Side-chain changes in a nanobody designed against a Geomicrobium thioesterase domain-containing protein

The target was a thioesterase domain-containing protein from Geomicrobium.

Target sequence: MGVAKQSPFYQLLGFQDGLDGDENVYLQLEIREDHLNNNGSLHGGVHATMLDNVFGAMIYYKTGCRNLTISLHVHYLAPAREGVLTAKGSFMQLGYKSAQLDGYIYDEDDQLIAKGSGTFKLLREAKS

Starting nanobody, numbered sequentially rather than by an antibody scheme: EVQLVESGGGLVQAGGSLRLSCVASGITIENKIMAWYRQPPGNERDWVATISRLGTFYADSVKGRFTVSRDNAKNTLYLQMNSLEPEDTATYYCWDPDNDIWGQGTLVTVSS

The two are predicted to dock like this:
Amino acid sequence: MGVAKQSPFYQLLGFQDGLDGDENVYLQLEIREDHLNNNGSLHGGVHATMLDNVFGAMIYYKTGCRNLTISLHVHYLAPAREGVLTAKGSFMQLGYKSAQLDGYIYDEDDQLIAKGSGTFKLLREAKS
Amino acid sequence: EVQLVESGGGLVQAGGSLRLSCVASGITIENKIMAWYRQPPGNERDWVATISRLGTFYADSVKGRFTVSRDNAKNTLYLQMNSLEPEDTATYYCWDPDNDIWGQGTLVTVSS
């Protein structure tokens, strides 16, 4: 597809990408039982992966560059057990070699489930 | 062999328009992510616009003035540049990120 192949982990979790308005890349996840921790709530690794992947997609769509996560910070604000989550973000900084992004995960009622920030290295491999 | 060949650059007065073309061979550009970059004299390459299966994306400096598109039958990427300003003077490149292939570039000079 036009987007670079999604990782096996991305596919395992079941993320779906989309565009909200002109340029607002988002990811969605329909929560499944195998996403849950032992307390029946969304596993914290799922929130983290969702933010990491929406940031990576935002960079990729805007620049075409593959990227590497340097750091990712996540604040878990409310539990989620079912339904569809949506992750969105914004660039705090976009440079030639690096990017910083903030992002948010909302449920279907627009409740803020988690927020985070990430720093990424942009891979600008070959140019002539 | 994958090749990207830009054309359509030239000298234009401020307020004018140009359409750049990027003909691709060795790949099919339909639904691929493809990008336009520009390099002003003495500066680094700057992102201009991206087209993907989801839609199009633009740098703030060109939003509303430039439009990226493609003609799948001709395997050609376009950049329509309207309301050109002297600050748009640069060599414009198309880029295939998946194969990391750049075109040779086409020079656009916008005079006041």
């Amino acid at each position: 597809m036009g987007v670079a192949k999604q990782s096996p982990f991305y596919q395992l979790l079941g993320f779906q990408d989309g565009l909200d308005g002109d340029e607002n890349v988002y990811l969605q996840l329909e929560i499944r039982e195998d996403h849950l921790n032992n307390n029946g709530s969304l596993h914290g690794g799922v929130h983290a992966t969702m933010l990491d992947n929406v940031f990576g997609a935002m960079i990729y769509y805007k620049t075409g560059c593959r990227n590497l996560t340097i750091s990712l910070h996540v604040h878990y604000l409310a539990p989620a057990r079912e339904g569809v989550l949506t992750a969105k973000g914004s660039f705090m900084q976009l440079g030639y070699k690096s990017a910083q992004l903030d992002g948010y995960i909302y449920d279907e009622d627009d409740q803020l489930i988690a927020k985070g920030s990430g720093t990424f290295k942009l891979l600008r491999e070959a140019k002539s | 062999e994958v090749q990207l060949v830009e054309s359509g650059g030239g000298l234009v007065q401020a307020g004018g328009s140009l359409r750049l073309s990027c003909v691709a061979s060795g790949i099919t550009i339909e639904n691929k992510i493809m990008a336009w970059y520009r390099q002003p004299p003495g500066n680094e390459r700057d992102w201009v616009a991206t087209i993907s299966r989801l839609g199009t994306f633009y740098a703030d400096s060109v939003k509303g003035r430039f439009t990226v598109s493609r003609d799948n039958a001709k395997n050609t990427l376009y950049l329509q540049m309207n309301s050109l300003e002297p600050e748009d003077t640069a060599t414009y490149y198309c880029w295939d990120p998946d194969n990391d292939i750049w075109g040779q570039g086409t020079l656009v000079t916008v005079s006041s």

No binding measurements enter this account, and every structure and effect described is a computed prediction.

Step 1. Phe57Val, in the binder's CDR2, was predicted to weaken binding. The phenylalanine had packed against target Leu19, Glu23, Val25 and Tyr61, spanning strand, loop and helix residues. With valine, the complex could not be placed reliably. The shorter side chain probably could not cover this largely hydrophobic patch, and the starting design remained the baseline.

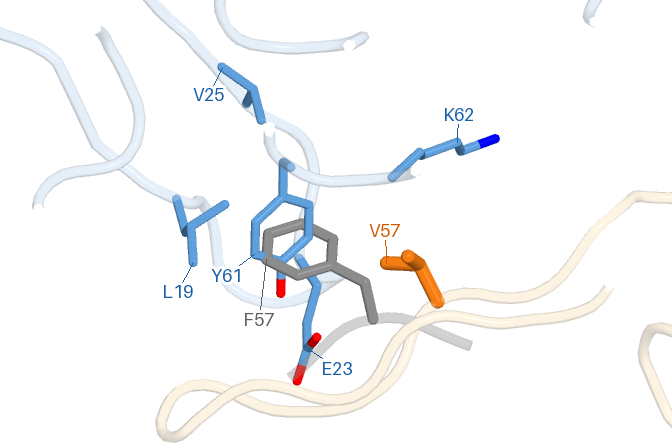
Phe57Val near target Leu19, Glu23, Val25 and Tyr61, with the old side chain in gray, the new one in orange and target residues in blue. The close-ups each come from a single predicted structure, whose polar contacts are dashed; the text follows the consensus of the predictions, so the two can differ.

Step 2. Ser52Tyr, also in CDR2, made the nanobody less likely to bind, by the model. The small serine had rested against target Tyr61, whereas the variant had no dependable binding arrangement. This suggested too little room for a ring, and serine was kept.

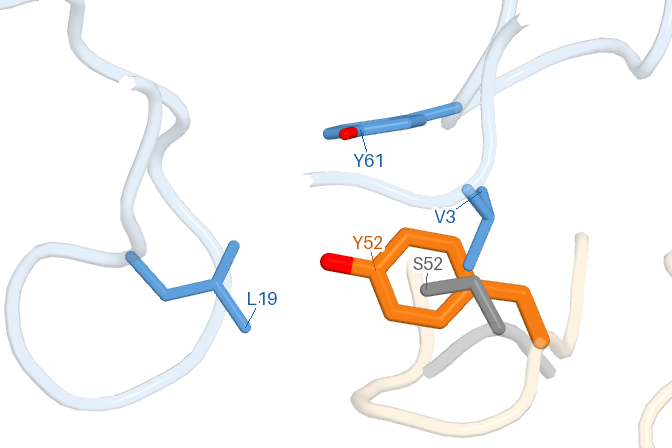
Ser52Tyr near target Val3, Leu19 and Tyr61.

Step 3. Phe57Arg was predicted to weaken binding and was discarded. Packing on target Leu19, Glu23, Val25 and Tyr61 gave way to an uncertain placement. Arginine could in principle pair with Glu23, but a flexible, charged chain was probably a poor substitute for a flat ring over the nonpolar residues.

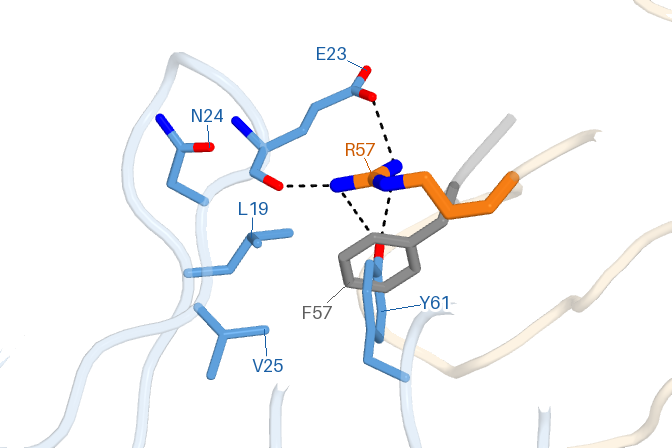
Phe57Arg near target Leu19, Glu23, Val25 and Tyr61.

Step 4. With Ser52Trp, the model rated binding less likely. No reliable complex emerged to replace the one in which serine touched target Tyr61. As with tyrosine, crowding was a plausible cause, and the baseline stood.

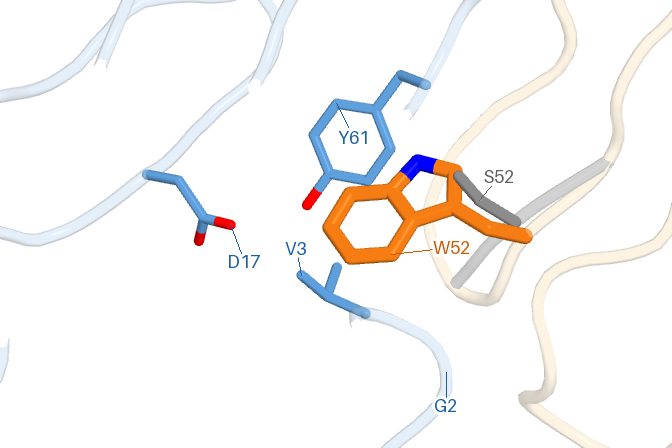
Ser52Trp, superimposed on the earlier design's pose, near target Val3, Asp17 and Tyr61.

Step 5. Tyr58Phe, in CDR2, left predicted binding about the same. Both residues formed a hydrogen bond to target Glu23 through their own backbone, so removing the hydroxyl apparently cost nothing. The change was not adopted.

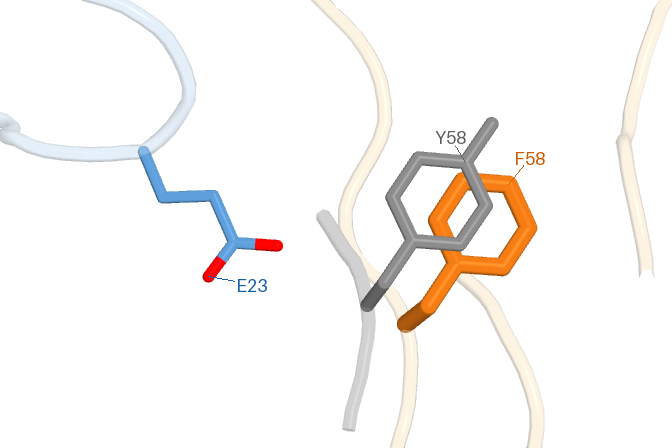
Tyr58Phe beside target Glu23.

Step 6. Phe57Lys lowered the modelled likelihood of binding. The ring's contacts with target Leu19, Glu23, Val25 and Tyr61 had no trustworthy counterpart in the variant. Like arginine, lysine seemed unable to make up for the aromatic surface by offering a positive charge near Glu23. Phenylalanine stayed.

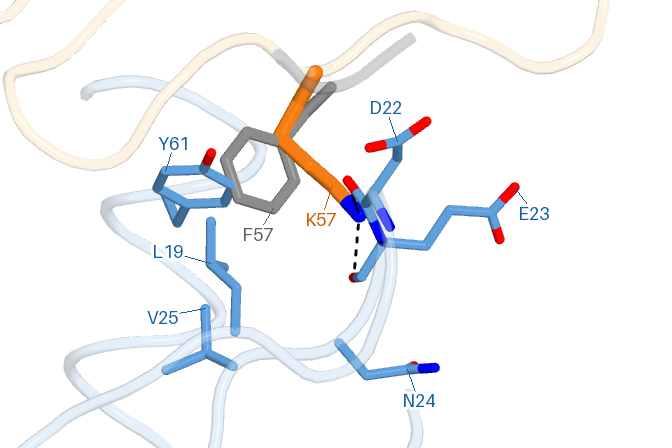
Phe57Lys near target Leu19, Glu23, Val25 and Tyr61.

Step 7. Thr56Val, in CDR2, was predicted to weaken binding and was dropped. Threonine had only grazed target Glu23, yet the valine variant could not be positioned with confidence. So slight a contact did not explain the result. Because the two residues are similar in shape, the hydroxyl may have mattered to the loop itself.

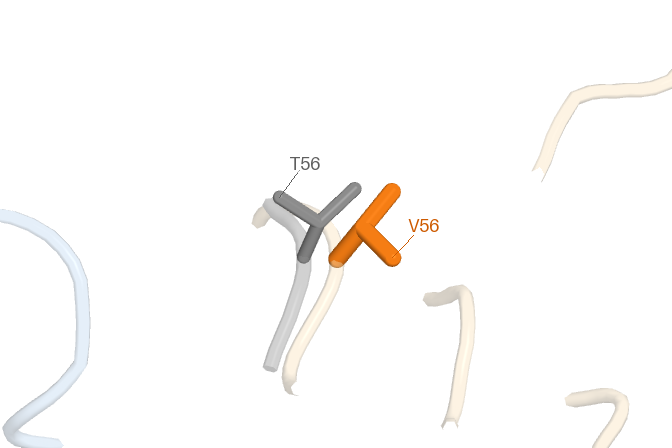
Thr56Val, with no target residue close enough to be drawn.

Step 8. Tyr58Asn made little difference to predicted binding. The backbone hydrogen bond to target Glu23 survived even the removal of the ring. Together with step 5, this indicated that the position contributed mainly through its main chain. The baseline kept tyrosine.

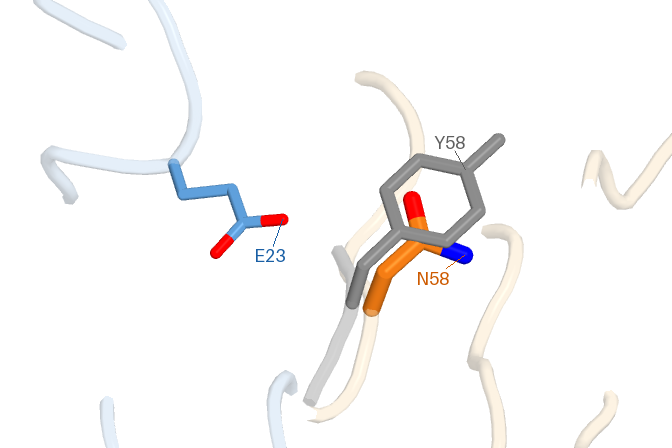
Tyr58Asn beside target Glu23.

Step 9. Pro97Ser, in CDR3, gave a design less likely to bind, by the model. Proline had packed on Gly64 in a target loop, and the serine variant had no well-defined placement. Glycine leaves its backbone accessible, and proline may have supplied both a close nonpolar fit and a stiffer CDR3. Proline was retained.

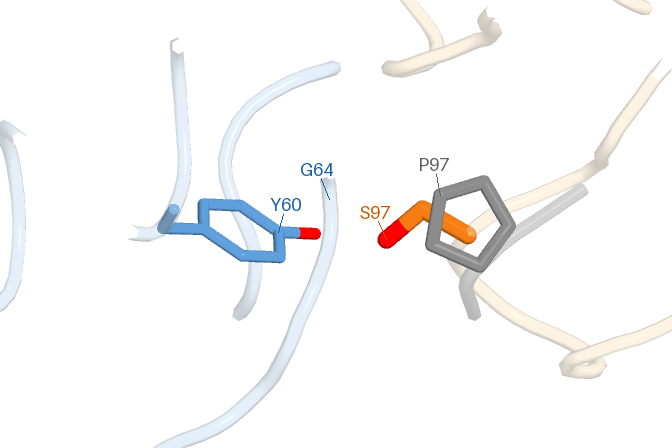
Pro97Ser, superimposed on the earlier design's pose, near target Tyr60 and Gly64.

Step 10. Lys32Glu, in CDR1, was predicted to strengthen binding greatly. Neither lysine nor glutamate made a persistent contact with the target, so the contacts did not account for the gain. The charge reversal might have acted through longer-range electrostatics or through the conformation of CDR1. This design became the baseline.

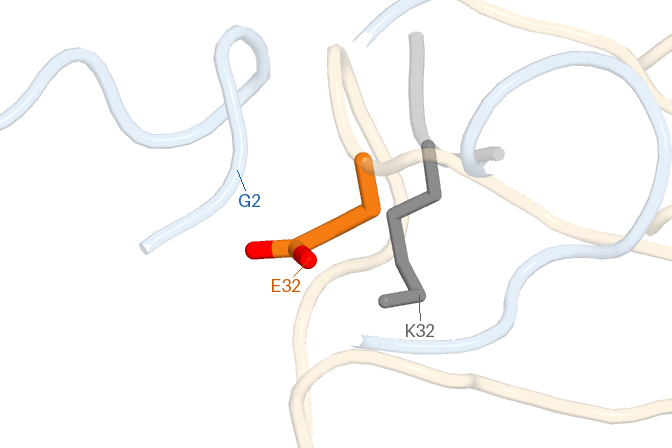
Lys32Glu near target Gly2.

Step 11. Ile33Leu, at the next CDR1 position, made binding much more likely, by the model. Both side chains packed on the target's helical Tyr60 and Tyr61. Leucine has the same size and nonpolar character as isoleucine but branches one carbon farther from the backbone, which may have fitted the tyrosine rings better. The new baseline carried Lys32Glu+Ile33Leu.

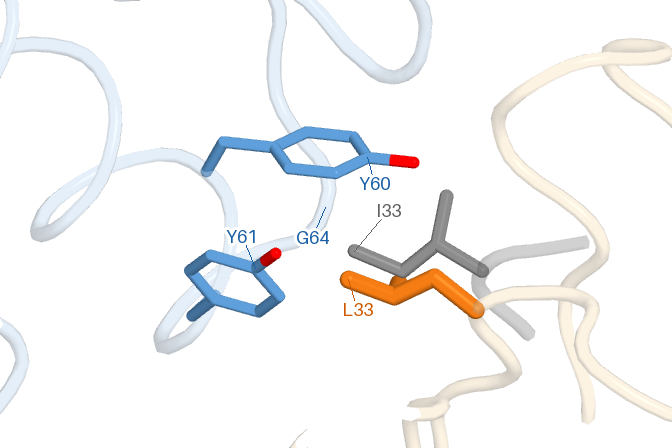
Ile33Leu near target Tyr60, Tyr61 and Gly64.

Step 12. Asp98Lys, in CDR3, left the predicted likelihood of binding essentially unchanged. Aspartate had formed a hydrogen bond with target Tyr60, while lysine found no lasting partner on the target. That bond therefore appeared dispensable, but the change offered no advantage and was not carried forward.

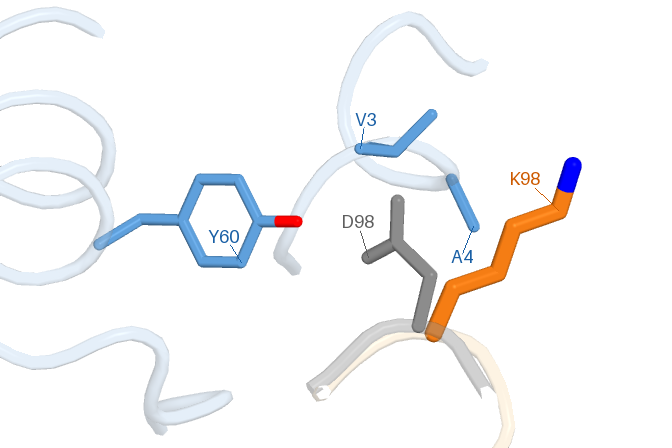
Asp98Lys near target Val3, Ala4 and Tyr60.

Step 13. Phe57Ile was predicted to weaken binding severely. The baseline's ring still lay on target Leu19, Glu23, Val25 and Tyr61, but the isoleucine variant yielded no reliable complex. As with valine, hydrophobicity alone seemed insufficient without the reach and flat face of phenylalanine. The baseline was unchanged.

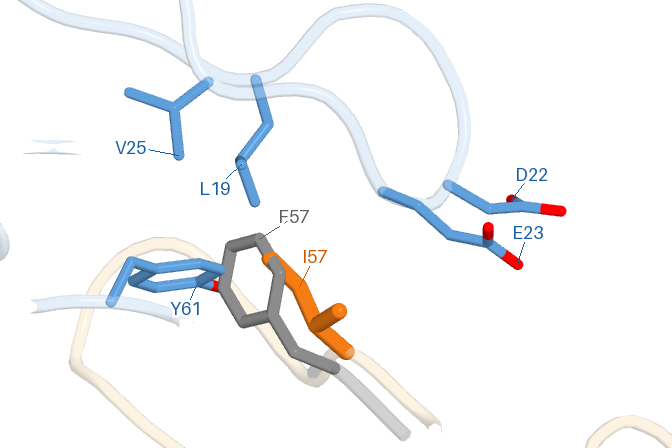
Phe57Ile near target Leu19, Glu23, Val25 and Tyr61.

Step 14. Arg53Ile, in CDR2, left the nanobody far less likely to bind, by the model. Arginine had formed a salt bridge with Asp17 on a target strand, whereas isoleucine merely brushed target Met1. Binder Thr50 gained a hydrogen bond to the backbone of target Lys62, but this evidently did not compensate. Loss of the charge pair was the likely cause, and arginine was kept.

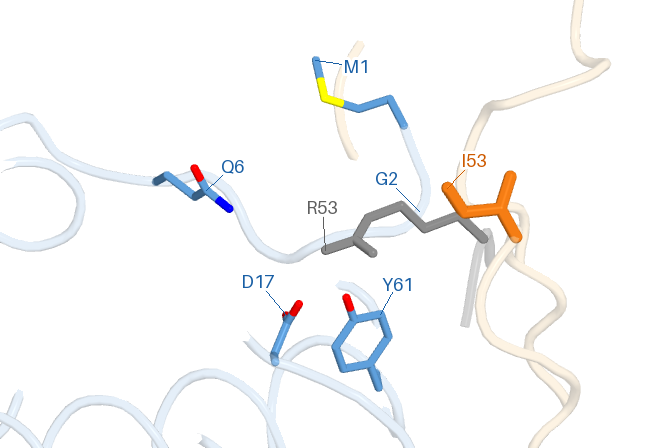
Arg53Ile near target Met1, Asp17 and Tyr61.

Step 15. For Leu54Phe, in CDR2, the prediction was much weaker binding. Leucine had packed against target Asp17, Gly18 and Tyr61, where a strand and a helix came together. The variant's placement was uncertain, possibly because the larger, rigid ring did not fit that space. The change was rejected.

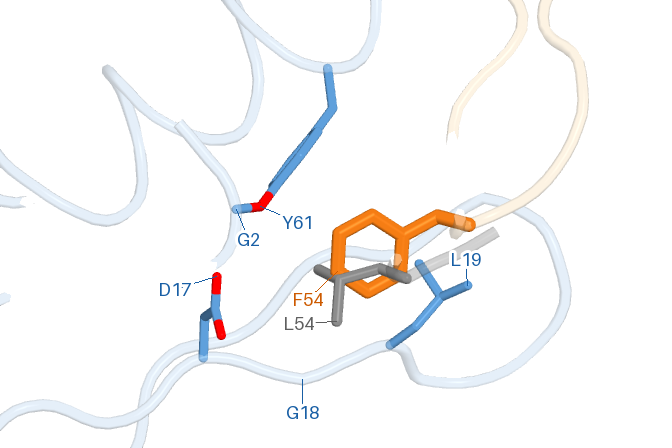
Leu54Phe near target Asp17, Gly18 and Tyr61.

Step 16. Leu33His sharply reduced the modelled likelihood of binding. Leucine had packed on target Tyr60 and Tyr61, and histidine gave no dependable arrangement. Although histidine can stack with tyrosine, its polar, planar ring seemed less suited to this site than either aliphatic residue. Leucine remained.

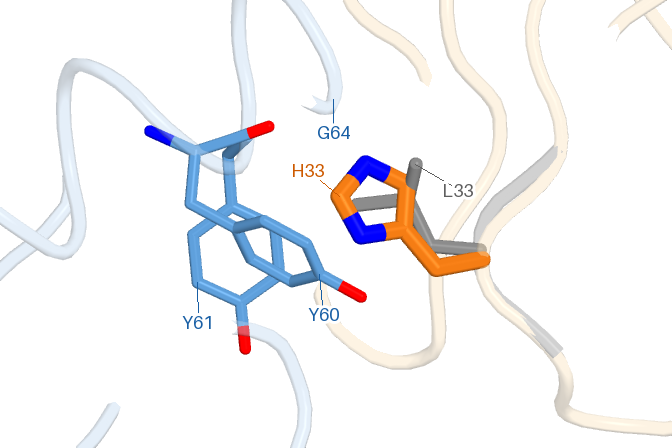
Leu33His, superimposed on the earlier design's pose, near target Tyr60, Tyr61 and Gly64.

Step 17. Phe57Trp was predicted to weaken binding substantially. Tryptophan still packed on target Glu23 and Tyr61 and reached Lys62, but it lost Leu19 and Val25. Aromatic character was thus not enough, and the larger ring system probably could not settle onto the aliphatic part of the patch. The baseline kept phenylalanine.

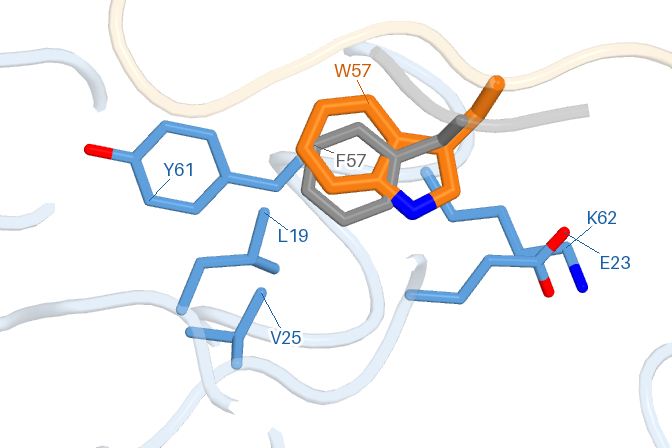
Phe57Trp near target Leu19, Glu23, Val25, Tyr61 and Lys62.

Step 18. With Leu54Thr, the design was much less likely to bind, by the model. Leucine's packing on target Asp17, Gly18 and Tyr61 gave way to an unresolved placement. Threonine is shorter and more polar, so this result and step 15 together suggested a need for a nonpolar side chain close to leucine in size and shape. The change was not kept.

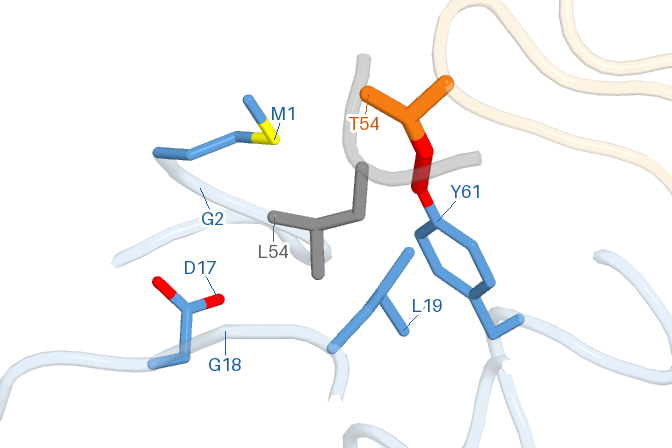
Leu54Thr near target Asp17, Gly18 and Tyr61.

The best design overall was that of step 11, Lys32Glu+Ile33Leu. It had a confidently modelled interface and was predicted to bind far more strongly than the starting nanobody.

Final sequence: EVQLVESGGGLVQAGGSLRLSCVASGITIENELMAWYRQPPGNERDWVATISRLGTFYADSVKGRFTVSRDNAKNTLYLQMNSLEPEDTATYYCWDPDNDIWGQGTLVTVSS

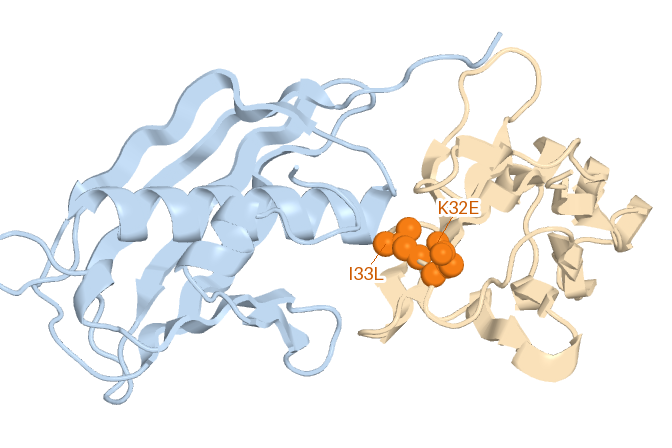
The final complex, with the target in pale blue, the binder in pale orange and the changed side chains, Glu32 and Leu33, as orange spheres.

The predictions favored a binder fitted closely around target Tyr61, which was contacted by binder Leu33, Thr50, Ser52, Leu54 and Phe57. Position 33 did best with leucine against target Tyr60 and Tyr61, position 52 with a small serine, and position 54 with leucine against target Asp17 and Gly18. At position 57, phenylalanine covered target Leu19 and Val25 and outperformed every replacement tried. The model also preferred Arg53 paired with target Asp17 and Pro97 against target Gly64. For reasons the contacts left open, it favored glutamate over lysine at binder position 32 and threonine over valine at 56.

Other contacts completed the modelled interface, although their importance was not tested. In the binder's framework, Tyr37 and Trp47 formed hydrogen bonds to the backbone of target Thr63 and Lys62, respectively, and Tyr37 also bonded to target Arg124. Binder Lys63 paired with target Glu23, Glu44 packed on target Tyr96, and Trp95 of CDR3 lay on target Gly64 and Cys65. Binder positions 58 and 98 tolerated the changes tried.

The predictions argued against bulky rings at binder positions 52 and 54, threonine at 54, histidine at 33, and branched aliphatic, positively charged or oversized residues at 57. They also disfavored giving up the salt bridge at 53 or the proline at 97. Around target Tyr61, matching side-chain shape appeared to matter more than adding size or charge.